Interviewer: The target is UPF0311 protein AXY_18740, from Bacillaceae.

Target sequence: MNFKGELVMELYVHCDPALEIGDMFDGNKKVIPIVGGSFEGPNIKGEVLPGGADWNVTRPDGSSEVWARYTLKADDGTLILVTNQGKLVPKPSAGEEDKPFNFKEDMYAYTVPSFEVSDEKYNWLNNSMFIGTLDLDPKGVHLHFYKIV

Starting binder: DEEEEFEKLLQILMKLAKKLAKSGGGSVTEEEAKKKLESAADKLSSEQMETVSSLLINFVINFFRFLKSRQ

Designer: Every structure and binding outcome here is predicted from modeled complexes, not measured.

Interviewer: In the first trial, which direction does predicted affinity move with E3V and L55W?

Designer: Downward, so the starting design remains the current lead. The binder's Val3 sheds a like-charge pairing with the target's Asp137 but finds no steady contact. Where Leu55 only grazed the target's Gly140 and Val141, tryptophan presses against both and Ile32. Its bulk may be awkward, though the contacts don't explain the loss.

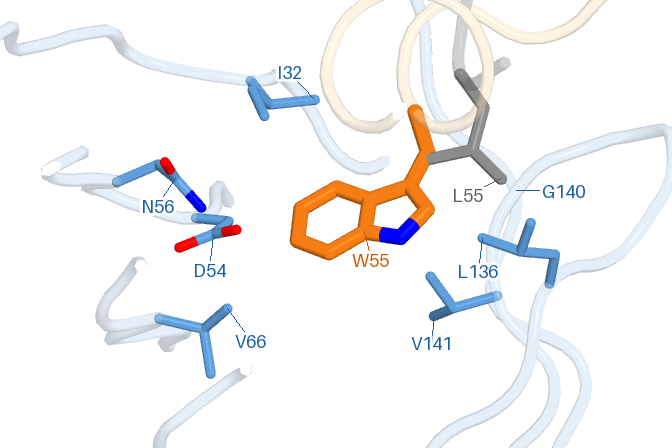
L55W near the target's Ile32, Gly140 and Val141, with the old side chain gray, the new one orange and target residues blue. Dashes in these pictures mark polar contacts in a single prediction; the discussion ignores those that don't recur across predictions.

Interviewer: Would E3W be considered an affinity-maturing mutation?

Designer: No, predicted affinity stays flat, and it is not kept. Tryptophan trades the repulsion from the target's Asp137 for packing on Pro138, while the binder's Gln11 slips off the target's Pro100. That repulsion apparently costs little.

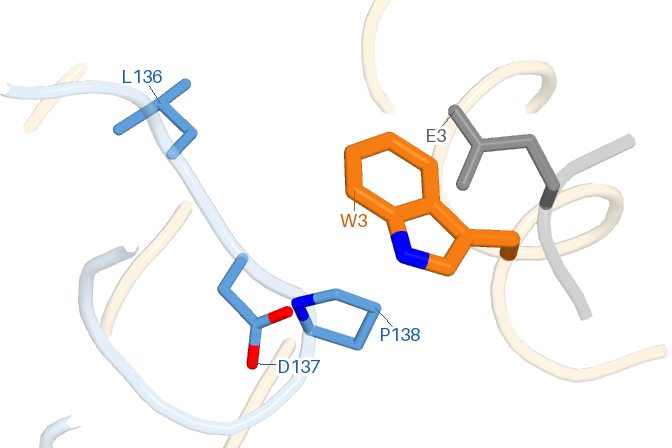
E3W beside the target's Leu136, Asp137 and Pro138.

Interviewer: How does V52G with F59L compare with the current lead?

Designer: It is predicted to outperform it, and becomes the current lead. Valine rested against the target's Pro138, whereas glycine forms a backbone-to-backbone hydrogen bond with it. Leucine keeps phenylalanine's contacts with the target's Phe103, Met107 and Leu136 but gives up Phe101, which the binder's Leu10 picks up. The binder's Thr51 also gains a hydrogen bond to the target's Cys15 backbone. Smaller side chains may let the helix settle closer, though neither mutation can be credited alone.

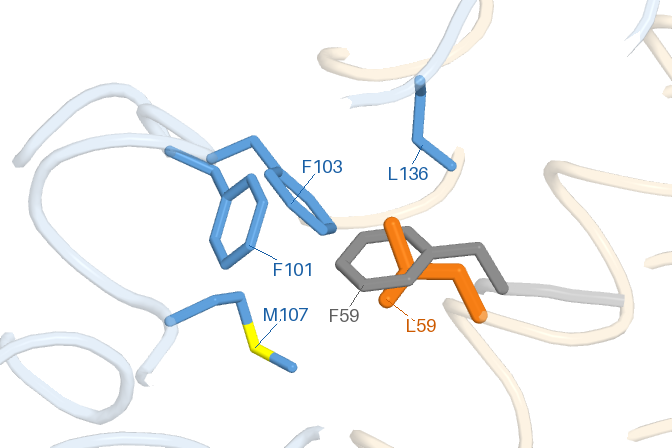
F59L among the target's Phe101, Phe103, Met107 and Leu136.

Interviewer: Which way does affinity move with K18R and L55H?

Designer: Sharply downward in the prediction, so both are dropped. Arginine shifts lysine's hydrogen bonds from the backbone of the target's Glu96 and Lys99 to that of Ala94, Gly95 and Glu96. Histidine leaves the target's Gly140 for Ile32 and Val141, and the binder's Leu10 and Thr51 lose their recent gains. A polar ring may suit those greasy neighbors poorly.

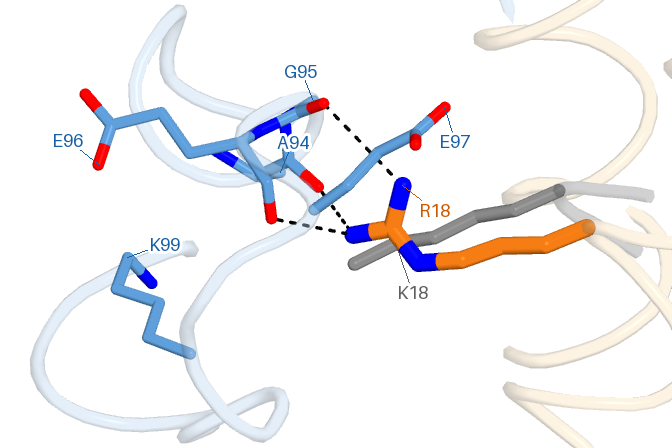
K18R along the target's Ala94, Gly95, Glu96, Glu97 and Lys99.

Interviewer: Does F66H mature affinity?

Designer: No, modeled affinity is level, and Phe66 stays in the binder. Either ring lies against the target's Pro90, so this spot seems to tolerate some polarity.

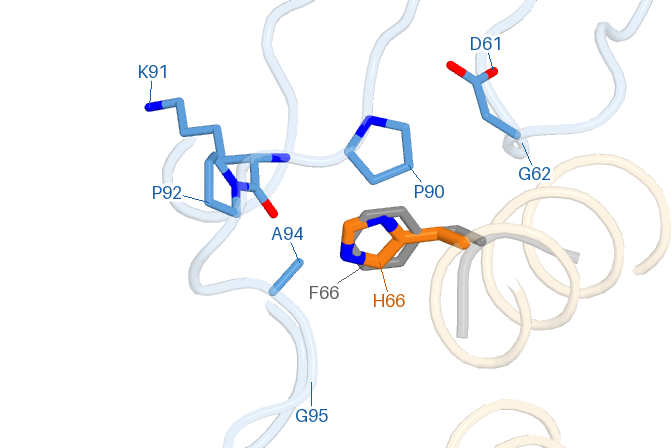
F66H near the target's Pro90, Lys91 and Pro92.

Interviewer: How does F63I compare with the current lead?

Designer: It comes out ahead in predicted affinity and is carried forward. Phenylalanine touched the target's Ala94, while isoleucine nestles against Pro90 and Phe101. The binder's Lys18 now bonds to the target's Ala94 backbone, and the binder's Glu2 forms a salt bridge with the target's Lys139, although some contacts with the target's Thr58 go. A compact, branched hydrocarbon probably fits this nonpolar patch better.

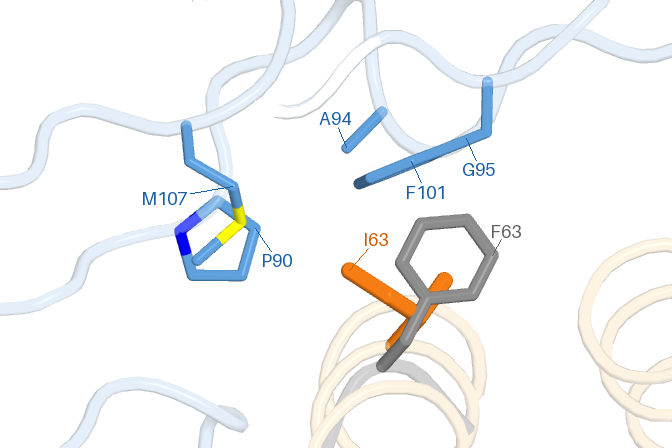
F63I among the target's Pro90, Ala94 and Phe101.

Interviewer: Where do F6Y and S54V take affinity?

Designer: Down, by prediction, and neither is kept. Tyrosine preserves phenylalanine's packing on the target's Leu136, Asp137 and Pro138. Valine still touches the target's Pro17 but, lacking serine's hydroxyl, loses the hydrogen bond to the Ala18 backbone. The binder's Thr51 loses its backbone bond too. Those losses may matter, but tyrosine cannot be cleared.

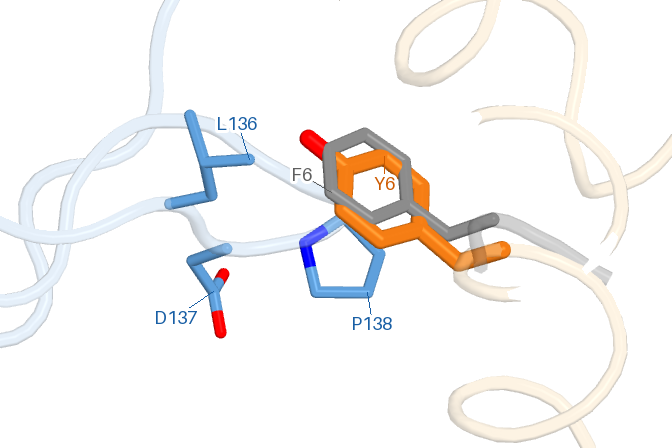
F6Y against the target's Leu136, Asp137 and Pro138.

Interviewer: Would Q11A with K34L count as affinity-maturing?

Designer: No, the pair erodes predicted affinity severely and is discarded. The binder's Gln11 lay against the target's Pro100 and bonded to the Phe101 backbone, and its Lys34 formed a salt bridge with the target's Glu20. Neither replacement holds a steady contact. At least one of these polar anchors is probably important.

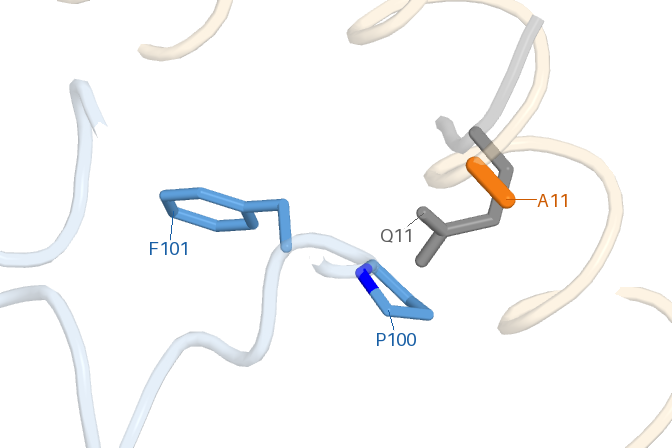
Q11A beside the target's Pro100 and Phe101.

Interviewer: How does K18R alone measure up to the current lead?

Designer: It is a close predicted match, so lysine stays. Arginine retains the backbone bonds to the target's Ala94 and Glu96, adds one to Lys99 and spreads farther along that loop, without benefit. This points toward L55H as the trouble in the earlier pair, although the current lead has changed since.

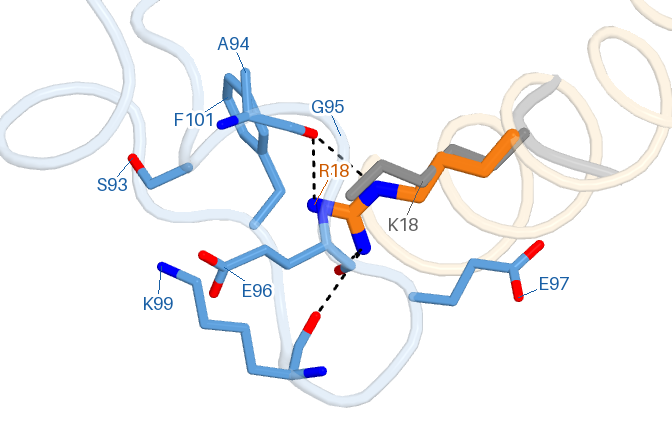
K18R beside the target's Ala94, Glu96, Glu97 and Lys99.

Interviewer: Which direction does predicted affinity move with K22R?

Designer: Nowhere, and the current lead stands. Arginine keeps lysine's packing and salt bridge with the target's Glu97 and adds a bond to the Gly95 backbone. Either positive side chain seems sufficient.

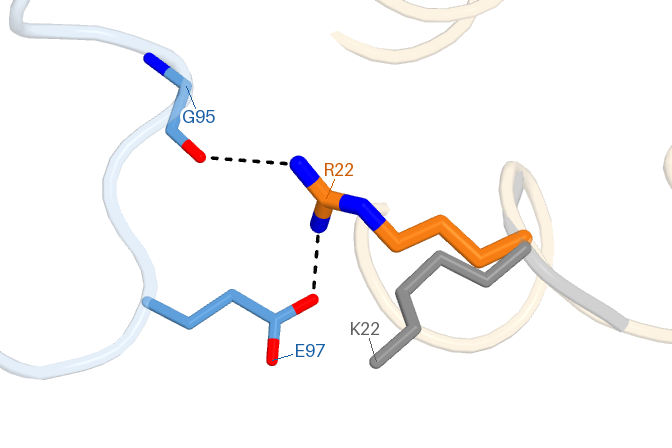
K22R near the target's Gly95 and Glu97.

Interviewer: Are F6V and L55R affinity-maturing together?

Designer: No, computed affinity falls steeply, and both are rejected. Valine reaches only the target's Pro138, losing phenylalanine's hold on Leu136 and Asp137. Arginine keeps leucine's contact with the target's Gly140 and bonds to the Pro138 backbone, but brings positive charge against Lys139, whose salt bridge with the binder's Glu2 disappears. Either mutation could be responsible.

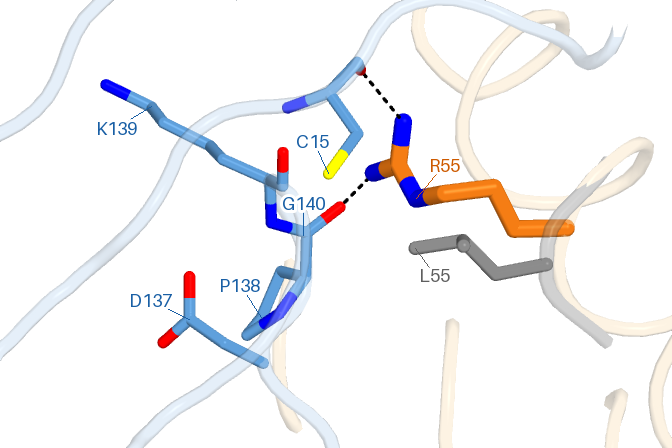
L55R near the target's Pro138, Lys139 and Gly140.

Interviewer: How does L55S with I63E compare?

Designer: It is predicted to fall far short, so the current lead holds. Serine loses leucine's contact with the target's Gly140. Glutamate abandons isoleucine's partners on the target, Pro90 and Phe101, for Ala94. Lost packing and a charge beside a nonpolar patch are both plausible costs.

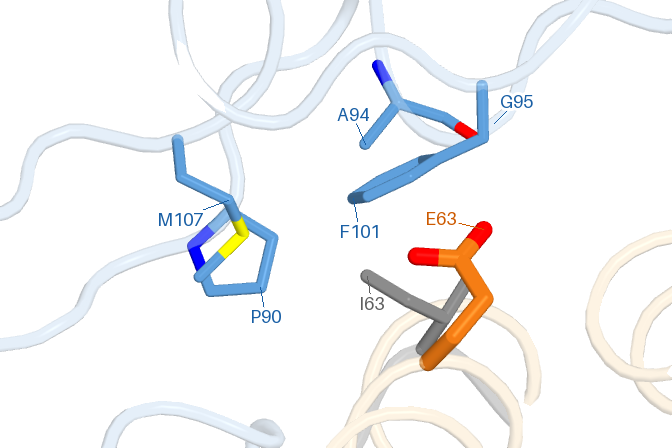
I63E near the target's Pro90, Ala94 and Phe101.

Interviewer: Which way does affinity go with M14V and I63Y?

Designer: Downward in the model, and neither is retained. Valine, like methionine, touches the target's Phe101. Tyrosine also keeps Phe101 but leaves Pro90 and bonds to the target's Ala94 backbone, which the binder's Lys18 releases. That echoes phenylalanine's weaker predicted showing here, though valine's shorter reach could contribute.

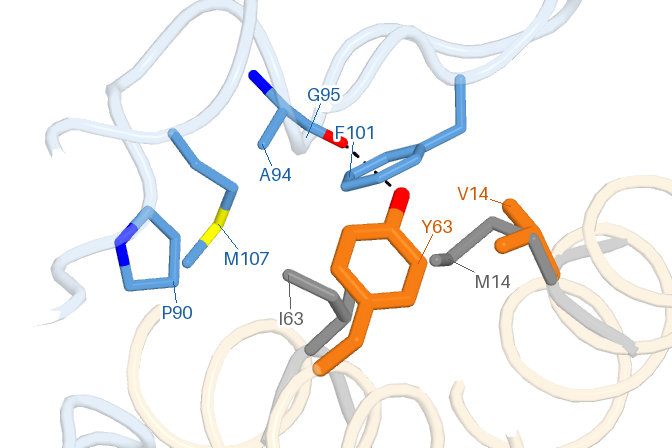
I63Y and M14V around the target's Pro90, Ala94 and Phe101.

Interviewer: Would E2K with L10F mature affinity?

Designer: No, predicted affinity drops heavily, and both are set aside. Lysine gives up glutamate's salt bridge with the target's Lys139 and only brushes Pro138. Phenylalanine meets the target's Phe101, as leucine did. Charge repulsion or crowding by the larger ring could explain it.

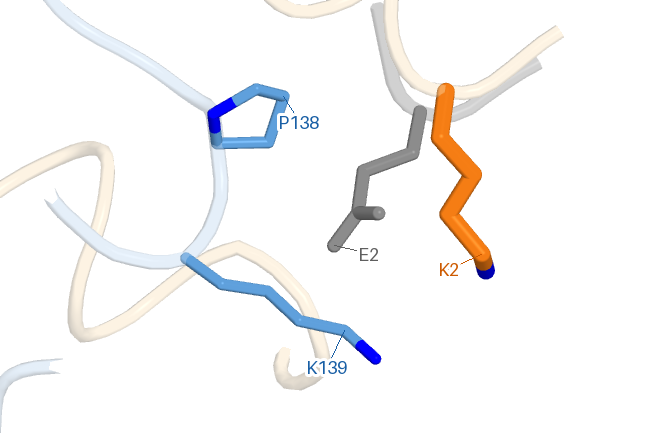
E2K beside the target's Pro138 and Lys139.

Interviewer: How does F6R fare against the current lead?

Designer: It falls short in predicted affinity and is dropped. Arginine touches the target's Leu136 and Pro138 but loses Asp137, despite their opposite charges. The bridge from the binder's Glu2 to the target's Lys139 also goes. A flat, nonpolar ring seems to cover this stretch better.

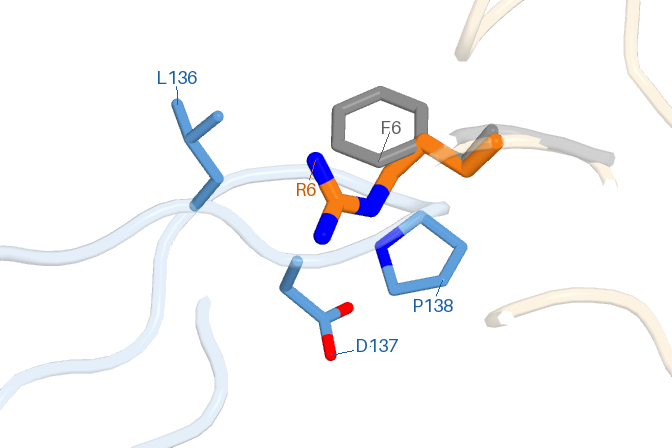
F6R against the target's Leu136, Asp137 and Pro138.

Interviewer: Where does predicted affinity move with E2M and K22R?

Designer: It stays put, as does the current lead. Methionine keeps glutamate's packing on the target's Pro138 and Lys139 without the salt bridge. Arginine again pairs with the target's Glu97 and bonds to the Gly95 backbone.

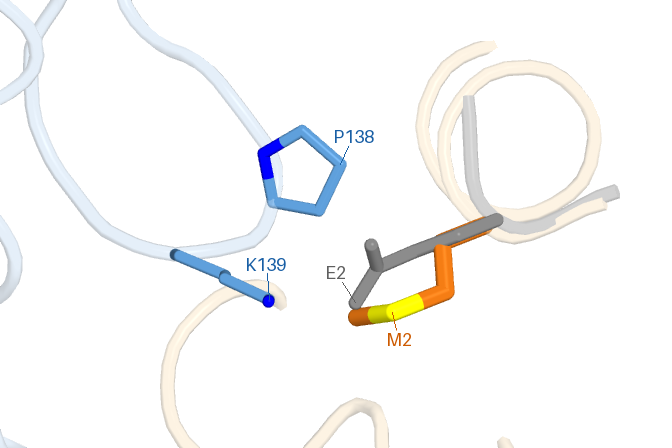
E2M next to the target's Pro138 and Lys139.

Interviewer: Is R65K an affinity-maturing mutation?

Designer: No, computed affinity is about unchanged, and arginine stays. Lysine loses the salt bridge with the target's Asp23 and the bond to the Arg59 backbone, resting on Thr58 and Pro60. Those polar links appear dispensable.

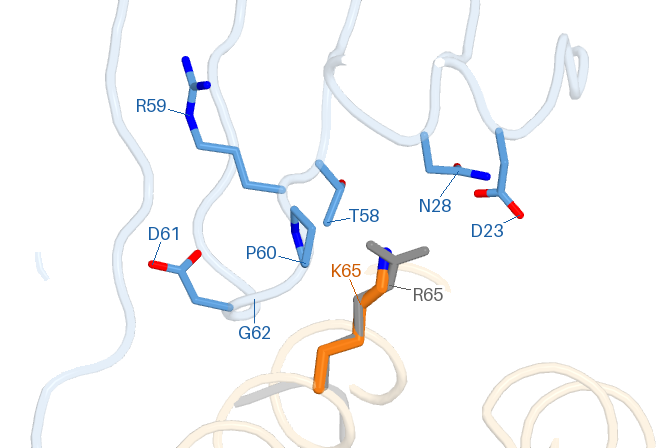
R65K near the target's Asp23, Thr58, Arg59 and Pro60.

Interviewer: How does F66Y compare with the current lead?

Designer: The predictions match closely, so it is not adopted. Tyrosine loses the target's Pro92 but keeps Pro90, the contact shared by every ring tried here.

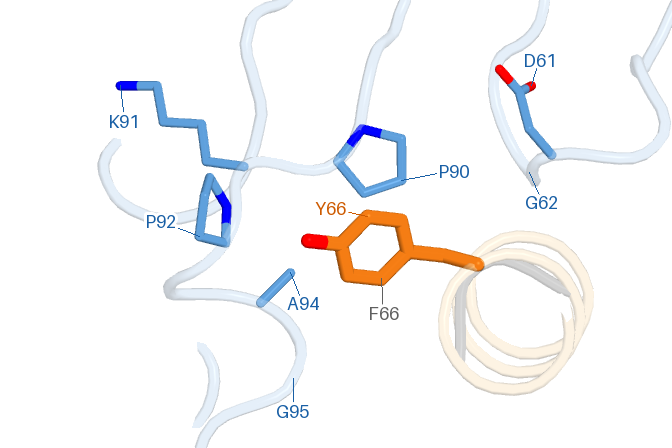
F66Y near the target's Pro90 and Pro92.

Interviewer: Which direction does affinity move with E2M alone?

Designer: Neither way, by prediction, and glutamate stays. Methionine again lies against the target's Pro138 and Lys139. Losing that salt bridge is therefore unlikely, by itself, to explain the earlier setbacks.

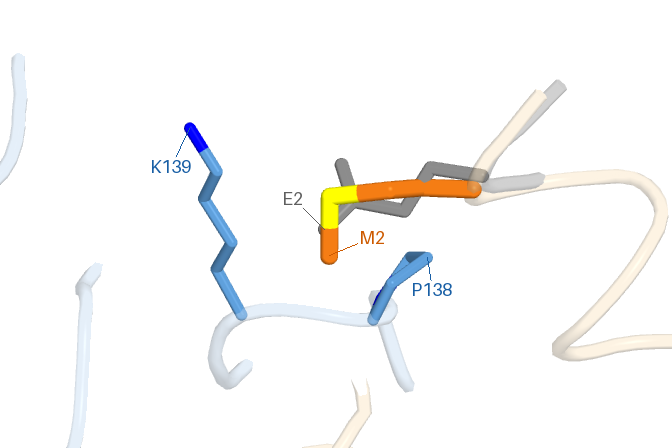
E2M against the target's Pro138 and Lys139.

Interviewer: Which design is best overall?

Designer: The one carrying V52G, F59L and F63I. Its interface is modeled with confidence, and its predicted affinity is far better than the starting design's.

Final binder: DEEEEFEKLLQILMKLAKKLAKSGGGSVTEEEAKKKLESAADKLSSEQMETGSSLLINLVINIFRFLKSRQ

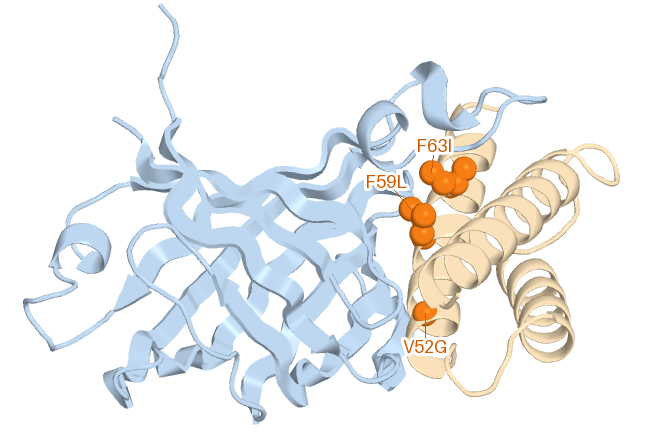
The whole final complex, with the target pale blue, the binder pale orange and side chains that differ from the start as orange spheres.

Interviewer: What does this target want from a binder?

Designer: The predictions favor compact nonpolar packing along the binder's third helix. Ile63 meets the target's Pro90 and Phe101, and Leu59 meets Phe103, Met107 and Leu136. Leu59 is favored jointly with the binder's Gly52, whose backbone bonds to the target's Pro138. On the first helix, they favor Phe6 over the target's Leu136 to Pro138, with Leu10 and Met14 against Phe101.

They also support keeping the binder's Leu55 and its polar anchors Gln11, Lys34 and Ser54, although these were changed only in pairs. Binder positions 18, 22 and 65 accept lysine or arginine, 66 accepts several rings, and 2 and 3 can do without their negative charge.

They disfavor arginine at binder position 6 and, on evidence partly from paired mutations, large rings or glutamate at 63, bulky or polar replacements at 55, and lysine at 2 combined with phenylalanine at 10. Extra hydrogen bonds to the target's loop around Gly95 bring no predicted gain by themselves.